Redesigning a minibinder against a Brassica FBD domain-containing protein

The surface this binder covers is the exposed edge of a β-sheet, together with the sheet's adjoining face and nearby loops. It belongs to an FBD domain-containing protein from Brassica, of which the sequence here may be a single domain. All structures and binding effects described are computed, not measured.

Target: KWKNLKTLIIAHDDPLTETFEFQVVGESCNNLTNLKYLGGLGKETVVEIVRYLKNIKRLSLQCAYVSRPGVLLLITGLQNLAILNVLHCKEFDDQTKQAMVGRARVVWF

Starting binder: MIVVPLRAGGDTFLLIADPSDIKDEDDIIDLIKRIIRFIISDSDFDFDSDSEFEFEFGGHKHRITVKR

Folding the sequences together gives this model.
Amino acid sequence: KWKNLKTLIIAHDDPLTETFEFQVVGESCNNLTNLKYLGGLGKETVVEIVRYLKNIKRLSLQCAYVSRPGVLLLITGLQNLAILNVLHCKEFDDQTKQAMVGRARVVWF
Amino acid sequence: MIVVPLRAGGDTFLLIADPSDIKDEDDIIDLIKRIIRFIISDSDFDFDSDSEFEFEFGGHKHRITVKR
């Protein structure tokens, strides 16, 4: 068990070939506050992150391919989110950028 | 799928990588090191100085020092 785990890093260049157990990590790692995700981020994975990793304060989506609905679900569902880094994501429209800034204290473009 | 605990400065990080084009253990170790370098360059983490990461793979301990 990883009770002292603070940071989860997920990196893949194809869709995950096996189901990662976000529920187990979320239930076992109460100190998990940082998530860095590199790779395509599908809507089902976003739902699991929001559902099980509720304590995330810092989110980085480097080299991630994430849809606008996926990003909006992340920023509305992660109620403790303070820092958002979307540096390597496709540029978002102004409305989506405004939603990010309105929700997170710091947004890194 | 590769699940690799990383240790740095008393903290534990969990790296999950699912590479599509890895053929042997040395390629996996190189990938892990490249991912660590990518992650440390991100200014949204609290790394104020040089960081030494330690991980175990293939029954051996590996270390990488990353400068900011």
């Amino acid at each position: 068990k990883w009770k002292n785990l603070k940071t989860l890093i997920i990196a893949h260049d194809d869709p995950l070939t096996e189901t990662f157990e976000f529920q187990v990590v979320g239930e076992s790692c109460n100190n998990l506050t940082n998530l860095k995700y590199l790779g395509g981020l599908g809507k089902e994975t976003v739902v699991e992150i929001v559902r099980y990793l509720k304590n995330i304060k810092r989110l980085s989506l480097q080299c991630a391919y994430v849809s606008r609905p996926g990003v909006l679900l992340l920023i509305t569902g992660l109620q403790n989110l303070a820092i958002l880094n979307v540096l390597h994501c496709k540029e978002f429209d102004d409305q989506t950028k405004q939603a990010m800034v309105g929700r997170a204290r710091v947004v890194w473009f | 799928m590769i699940v690799v605990p990383l240790r740095a400065g008393g903290d534990t990080f969990l790296l999950i990588a699912d590479p599509s084009d890895i053929k042997d253990e040395d390629d996996i170790i190189d990938l892990i090191k490249r991912i660590i370098r990518f992650i440390i360059s991100d200014s949204d983490f609290d790394f104020d100085s040089d960081s030494e990461f330690e991980f175990e793979f293939g029954g051996h301990k590996h270390r990488i020092t990353v400068k900011r």

The 68-residue binder starts with its second strand paired with the backbone of target Thr7, Ile9 and Ala11. Its helix rests against target Ile9, Ala11 and Leu38, and the acidic loop that follows meets target Lys36 and Arg58. Each trial alters the working design, the best binder so far.

The first trial changes aspartate 44 to phenylalanine. This loop aspartate forms a salt bridge with target Lys36 and lies against Asn85. Put simply, the binder is predicted to stick about as tightly as before, so the substitution is not kept. The ring contacts target Asn34, Arg58, Leu59 and Ser60, perhaps offsetting the lost polar interactions.

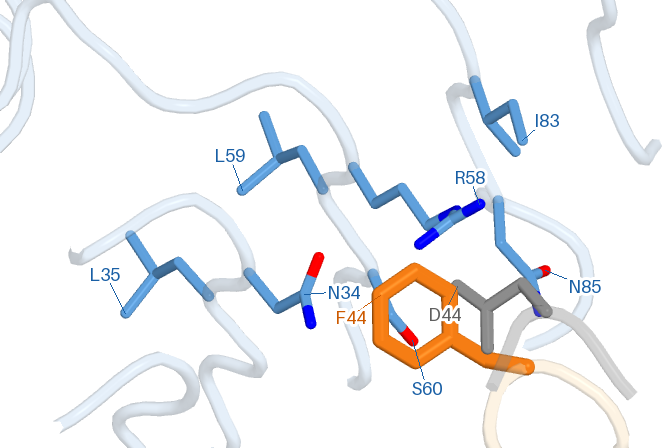
Aspartate 44 to phenylalanine near target Asn34, Arg58 and Ser60, with the old side chain gray, the new one orange and target residues blue. The close-ups each come from a single predicted structure, whose polar contacts are dashed; the text counts only contacts that most of the models share.

Next is phenylalanine 13 to tyrosine, where the binder's second strand rests on target Thr7. Binding is expected to stay level, and phenylalanine remains. Tyrosine makes the same contact, and its hydroxyl apparently adds nothing useful.

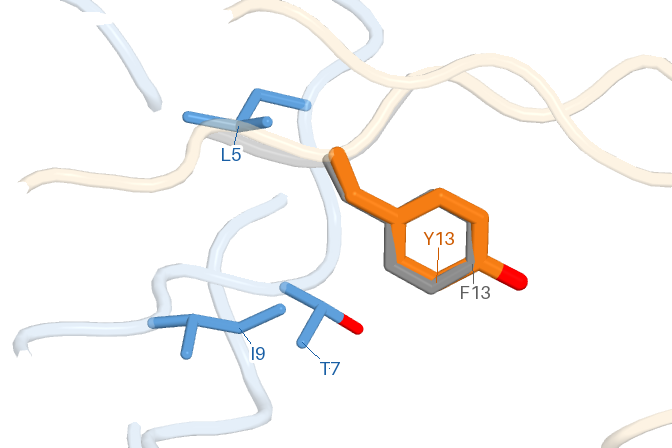
Phenylalanine 13 to tyrosine beside target Leu5, Thr7 and Ile9.

The following trial combines threonine 12 to glutamate with phenylalanine 13 to leucine. The threonine only grazes target Leu5, Lys6 and Thr7, while the phenylalanine sits on Thr7. With both changes the modelled complex forms more readily, and this becomes the working design. Glu12 contacts target Asn4 and makes a backbone hydrogen bond with Lys6, while Leu13 stays on Thr7. Longer strand pairing may explain the gain, though neither substitution can be credited alone.

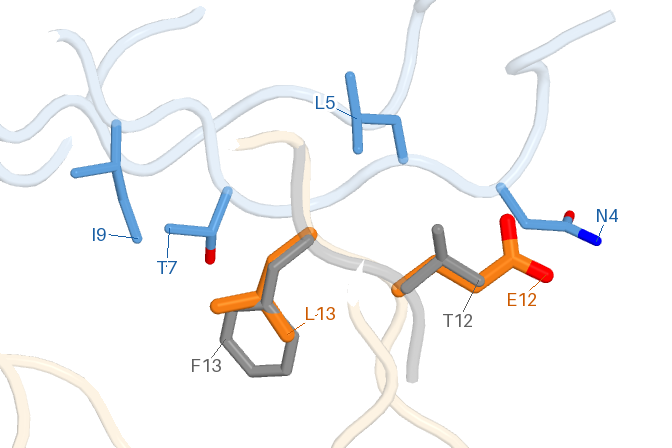
Threonine 12 to glutamate and phenylalanine 13 to leucine near target Asn4, Leu5, Thr7 and Ile9.

Aspartate 18 to asparagine alters the end of that strand, where the aspartate pairs with the backbone of target Ala11, touches Leu16 and Thr17, and hydrogen bonds to Thr17. The substitution undermines the predicted interaction and is dropped. Asparagine keeps only the Ala11 pairing, so it probably gives up the hold on the target loop without offering a replacement.

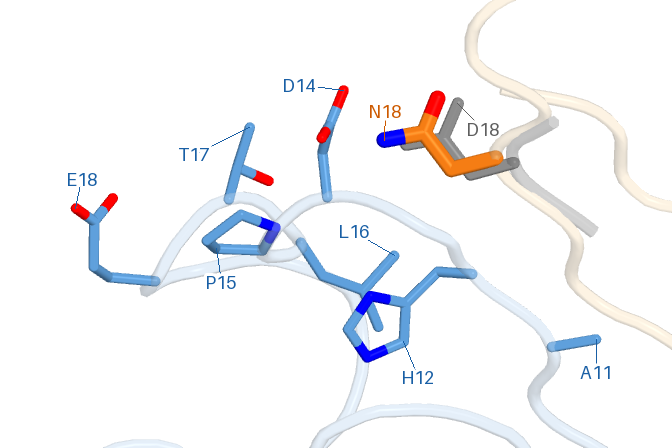
Aspartate 18 to asparagine near target Ala11, Leu16 and Thr17.

Isoleucine 16 to valine shortens a residue that pairs with the backbone of target Ile9 and Ala11 and leans on Ile10 and Phe20. The binder is predicted to hold just as well, and isoleucine stays. Valine preserves these contacts, suggesting that either β-branched side chain suits the spot.

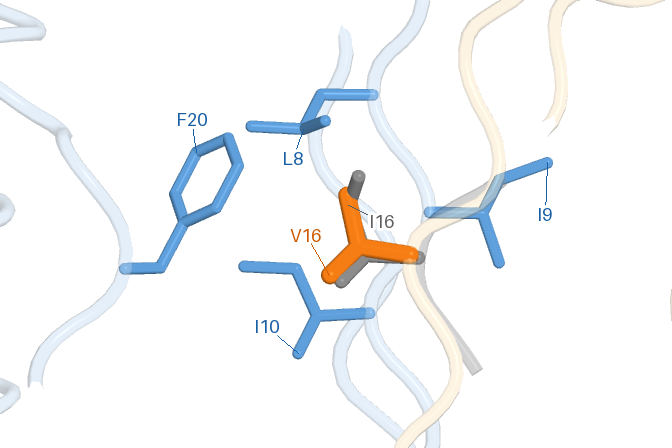
Isoleucine 16 to valine beside target Ile9, Ile10 and Phe20.

Alanine 17 to lysine lengthens a side chain that scarcely reaches target Ala11. For this variant, expected binding is level with the working design, which stands. The binder shifts, and Lys17 pairs with target Ala11, hydrogen bonds to the Thr19 backbone and contacts Phe20. Losses elsewhere, including binder Asp11's salt bridge to target Lys6, may cancel these gains.

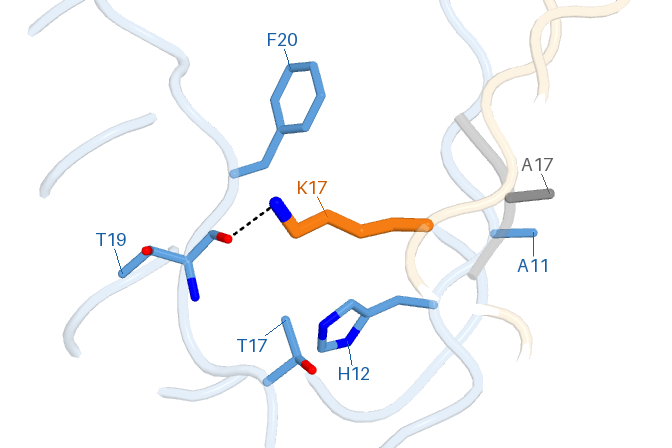
Alanine 17 to lysine near target Ala11, Thr19 and Phe20.

Isoleucine 35 to leucine is then tried with phenylalanine 45 to leucine. The helix isoleucine just brushes target Ala11, whereas the loop phenylalanine spreads across Thr7, Asn34, Leu35, Lys36 and Arg58. The modelled complex forms less readily, and the pair is discarded. Leu35 of the binder now rests on target Ala11, but Leu45 reaches only Asn34 and Lys36. Losing the broad ring is a plausible cause, although the changes are not separated.

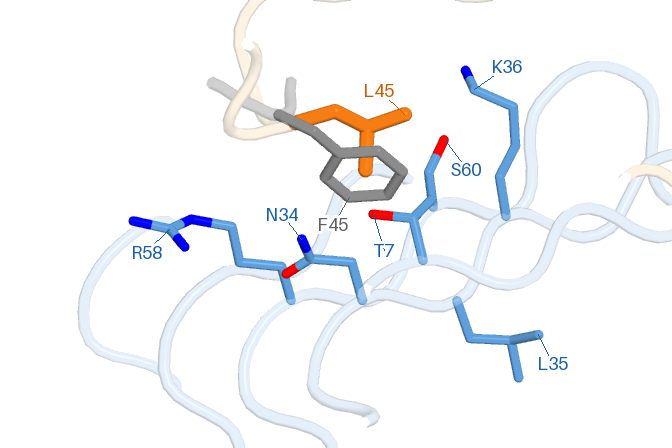
Phenylalanine 45 to leucine among target Thr7, Asn34, Lys36 and Arg58.

Aspartate 46 to glutamate concerns a loop residue that has no consistent target contact in the working design. The computed interaction is undisturbed, and aspartate stays. Glutamate finds no lasting partner either, which probably explains the indifference.

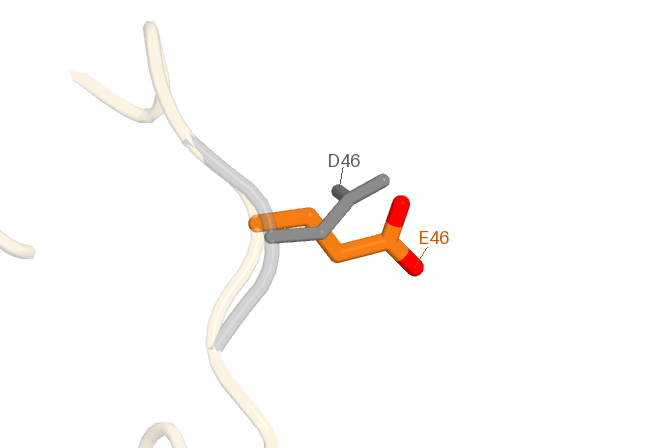
Aspartate 46 to glutamate, with the old binder laid onto the new pose and no target residue close enough to draw.

Leucine 14 to isoleucine reshapes a strand residue that nestles against target Trp2, Leu5 and Leu8 while pairing with Thr7 and Ile9. The binder is predicted to stick less tightly, so leucine is retained. Isoleucine has the same partners, and although binder Asp18 loses touch with target Leu16, the contacts offer little explanation. Branching nearer the backbone may fit this hydrophobic patch less well.

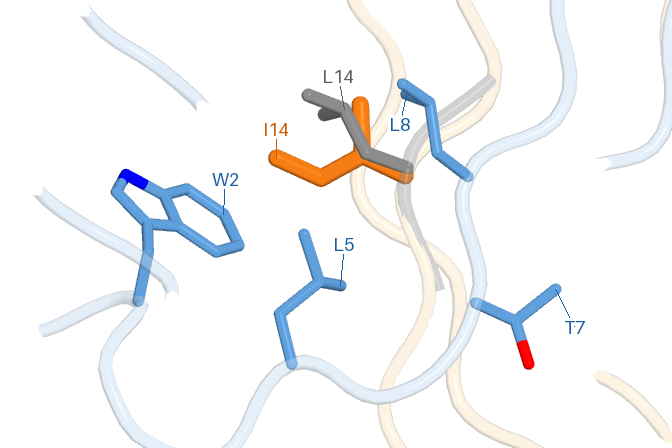
Leucine 14 to isoleucine against target Trp2, Leu5 and Leu8.

Isoleucine 16 to methionine returns to the residue lying on target Ile10 and Phe20. Binding is expected to decrease, and the substitution is set aside. Methionine keeps the strand pairing and reaches target Leu8, Phe20 and Val25, but leaves Ile10, and the binder loses contacts with target Lys6, Leu16 and Arg58. A long, flexible chain may seat the strand less well than compact isoleucine or valine.

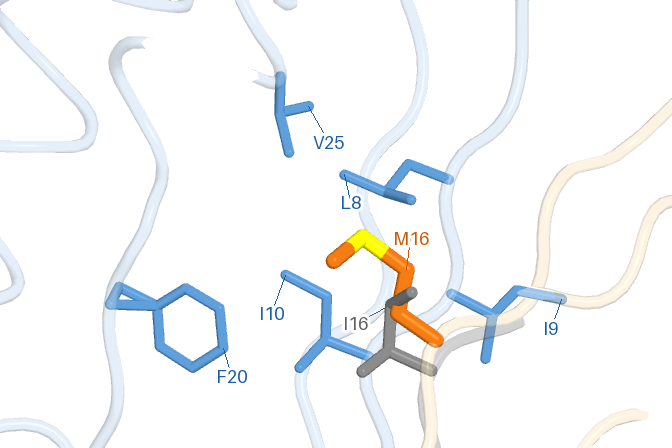
Isoleucine 16 to methionine near target Leu8, Ile10, Phe20 and Val25.

Aspartate 44 to alanine trims a residue that now hydrogen bonds to target Ser60 and Asn85. With this change the modelled complex forms more readily, and it is carried forward. The Ala44 backbone hydrogen bonds to target Arg58, and binder Glu12 gains pairing with target Thr7, although binder Phe38 loses some packing. As phenylalanine was also tolerated, the carboxylate seems dispensable, and a small neutral residue may let the loop settle better.

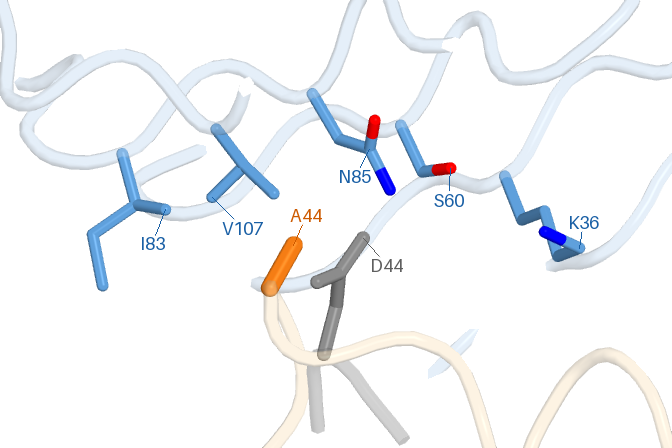
Aspartate 44 to alanine near target Lys36, Ser60 and Asn85.

Alanine 17 to tyrosine puts a ring where the binder only skims target Ala11. The predicted interaction is unchanged, and alanine stays. Tyrosine rests on Ala11, but so small a partner presumably has little surface to offer.

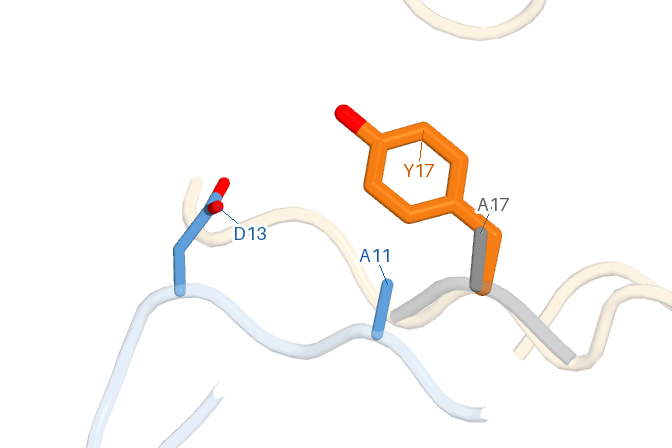
Alanine 17 to tyrosine beside target Ala11 and Asp13.

Aspartate 11 to glutamate comes together with alanine 17 to isoleucine. The aspartate forms a salt bridge with target Lys6, and the alanine sits at the fringe of target Ala11. The binder is predicted to stick much as before, so neither is adopted. Glu11 trades the salt bridge for packing on Lys6 and a hydrogen bond to target Thr7, while Ile17 remains marginal. This looks like an even exchange.

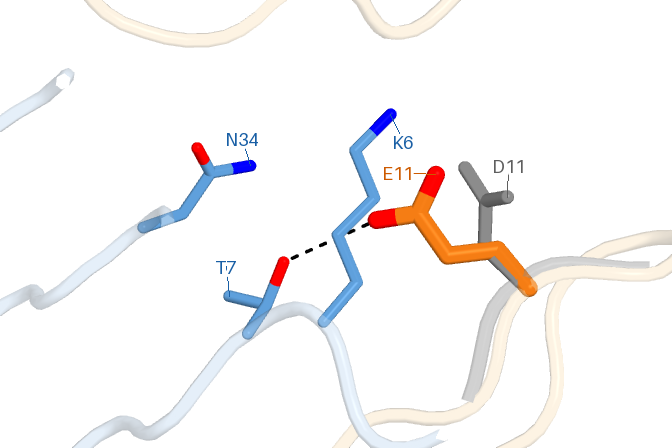
Aspartate 11 to glutamate near target Lys6, Thr7 and Asn34.

Leucine 15 to proline changes a mid-strand residue that lies on target Ile9. Expected binding falls sharply, and the variant is rejected. No reliable bound arrangement emerges, so new contacts cannot be read. Proline lacks an amide hydrogen and restricts the backbone, which probably disrupts the pairing strand.

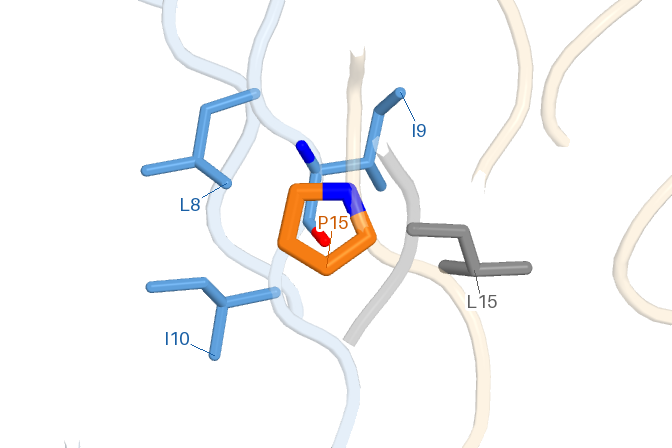
Leucine 15 to proline near target Leu8, Ile9 and Ile10, with the variant laid onto the earlier design's pose.

Leucine 15 to arginine places a charge at the same contact with target Ile9. The complex is predicted to form far less readily, and leucine stays. Again the binder cannot be placed with confidence. Arginine can sit in a strand, so the position seems to need a nonpolar side chain as well as a regular backbone.

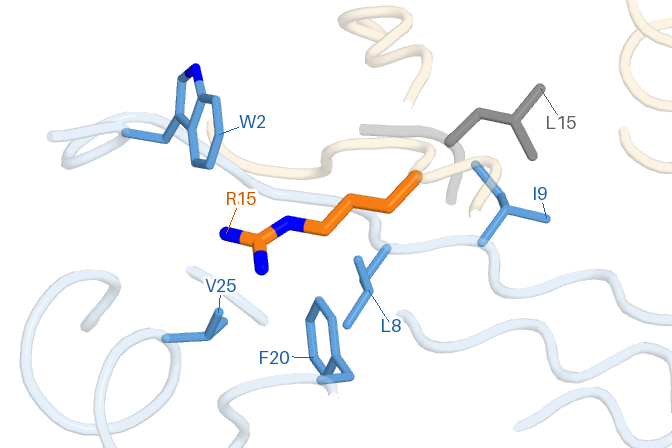
Leucine 15 to arginine near target Trp2, Leu8, Ile9 and Phe20, with the variant laid onto the earlier design's pose.

Aspartate 18 to leucine replaces a residue that now pairs with target Ala11 and touches His12 and Leu16. The substitution reinforces the predicted interaction and joins the working design. Leu18 itself hardly meets target Ala11 and Glu18, but the strand slips by one residue. Binder Leu13 takes over pairing with target Lys6, Leu15 moves onto Trp2, Leu5 and Leu8, and Ala17 pairs with Ile9 and Ala11. Binder Met1 also gains target Ile10, His12 and the Glu18 backbone. The benefit probably comes from this new register, since removing the charge with asparagine did not help.

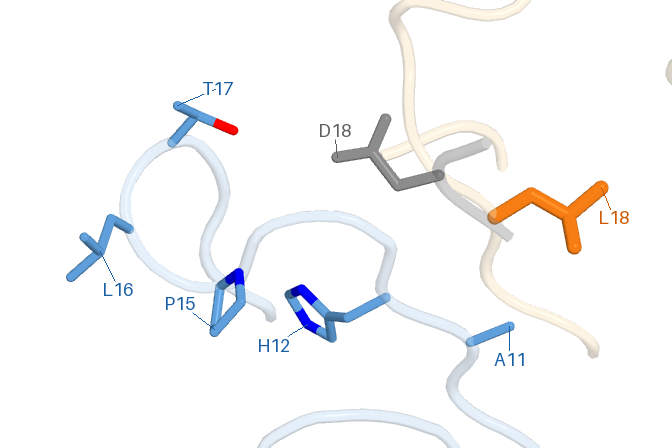
Aspartate 18 to leucine near target Ala11, His12, Leu16 and Thr17.

Serine 43 to proline stiffens a loop residue in glancing contact with target Asn85, Arg105 and Val107. The binder is predicted to stick less tightly, and serine remains. Proline reaches target Leu87 and Trp108, but binder Met1 loses its new contacts and Glu12 again pairs with target Lys6. A return to the earlier register may outweigh the local gain.

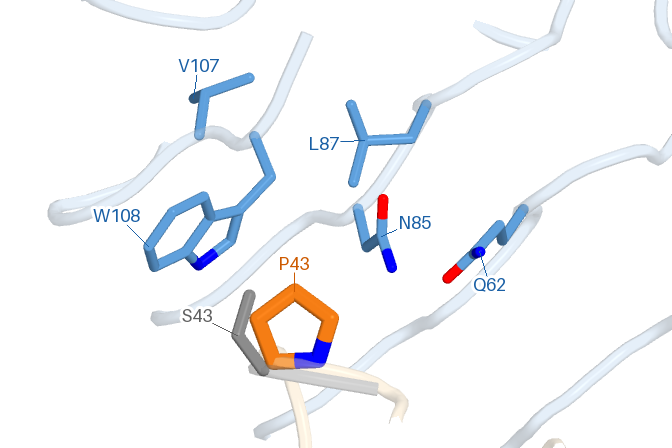
Serine 43 to proline near target Asn85, Leu87, Val107 and Trp108.

Leucine 13 to isoleucine is paired with isoleucine 16 to valine. The leucine now contacts target Trp2, Asn4 and Leu5 and pairs with Lys6, while the isoleucine lies on Ile9. Binding is expected to drop steeply, and both are discarded. Ile13 sits on target Thr7 and Val16 pairs with Ile9 and Ala11, as in the earlier register, and binder Met1 again loses its added contacts. That reversal may contribute, but valine was harmless only before the slip, so neither change can be singled out.

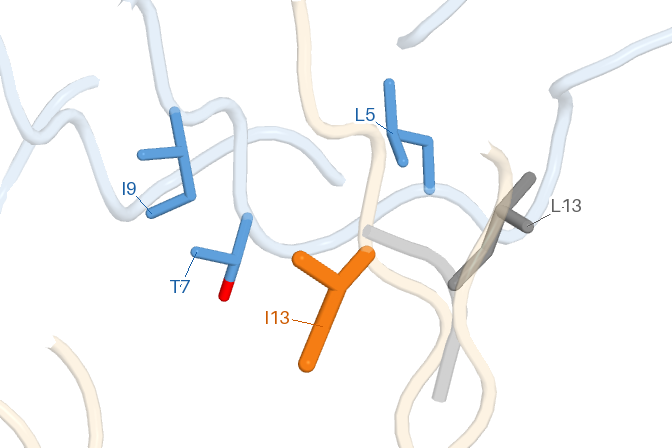
Leucine 13 to isoleucine near target Leu5, Thr7 and Ile9, with the old binder laid onto the new pose.

Aspartate 11 to glutamate is tried alone, at a position that no longer holds the target steadily. The modelled complex forms as readily as before, and aspartate stays. Glutamate likewise makes no persistent contact, so its extra length probably goes unused.

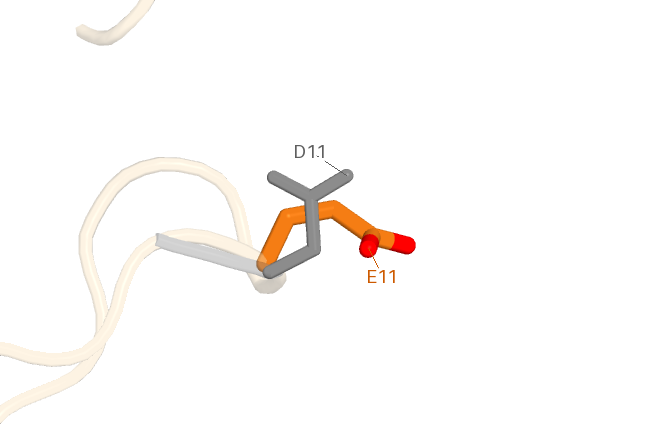
Aspartate 11 to glutamate, with no target residue close enough to draw.

The best design overall carries threonine 12 to glutamate, phenylalanine 13 to leucine, aspartate 18 to leucine and aspartate 44 to alanine. It is predicted to bind far better than the starting binder, with a confidently modelled interface.

Final binder: MIVVPLRAGGDELLLIALPSDIKDEDDIIDLIKRIIRFIISDSAFDFDSDSEFEFEFGGHKHRITVKR

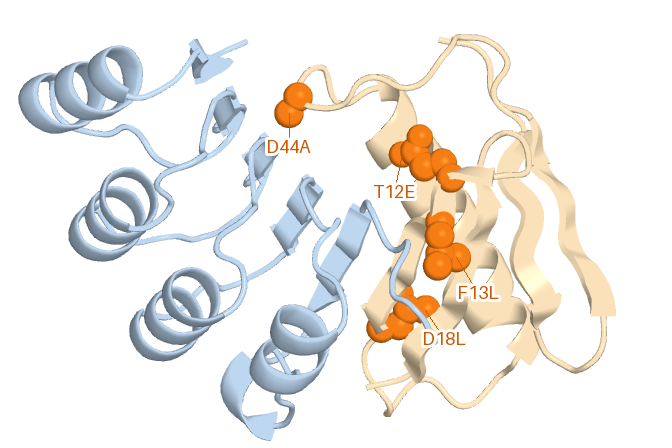
The final complex, with the target pale blue, the binder pale orange and side chains that differ from the start as orange spheres.

The predictions favor a binder that extends the target's sheet along Lys6, Thr7, Ile9 and Ala11 with a nonpolar strand. In the final register, binder Leu13 and Leu15 cover the patch around target Trp2 and Leu5, Leu14 and Ile16 lie on Ile9, and Ala17 and Met1 meet Ile10 and Phe20. Leucine at binder position 18 appears to encourage this arrangement. On the sheet face, the favored design has Phe38 against target Leu38, Asp42 bridging to Lys36, a small neutral residue at 44, and the broad ring of Phe45 across Asn34, Lys36 and Arg58. Binder positions 11 and 46 accept either acidic residue.

The predictions disfavor proline or arginine at binder position 15 most strongly, along with isoleucine 13 combined with valine 16. They also weigh against proline at 43, leucines at 35 and 45 together and, in the earlier register, isoleucine at 14, methionine at 16 and asparagine at 18. Added local contacts seem to matter less than keeping the whole strand well seated.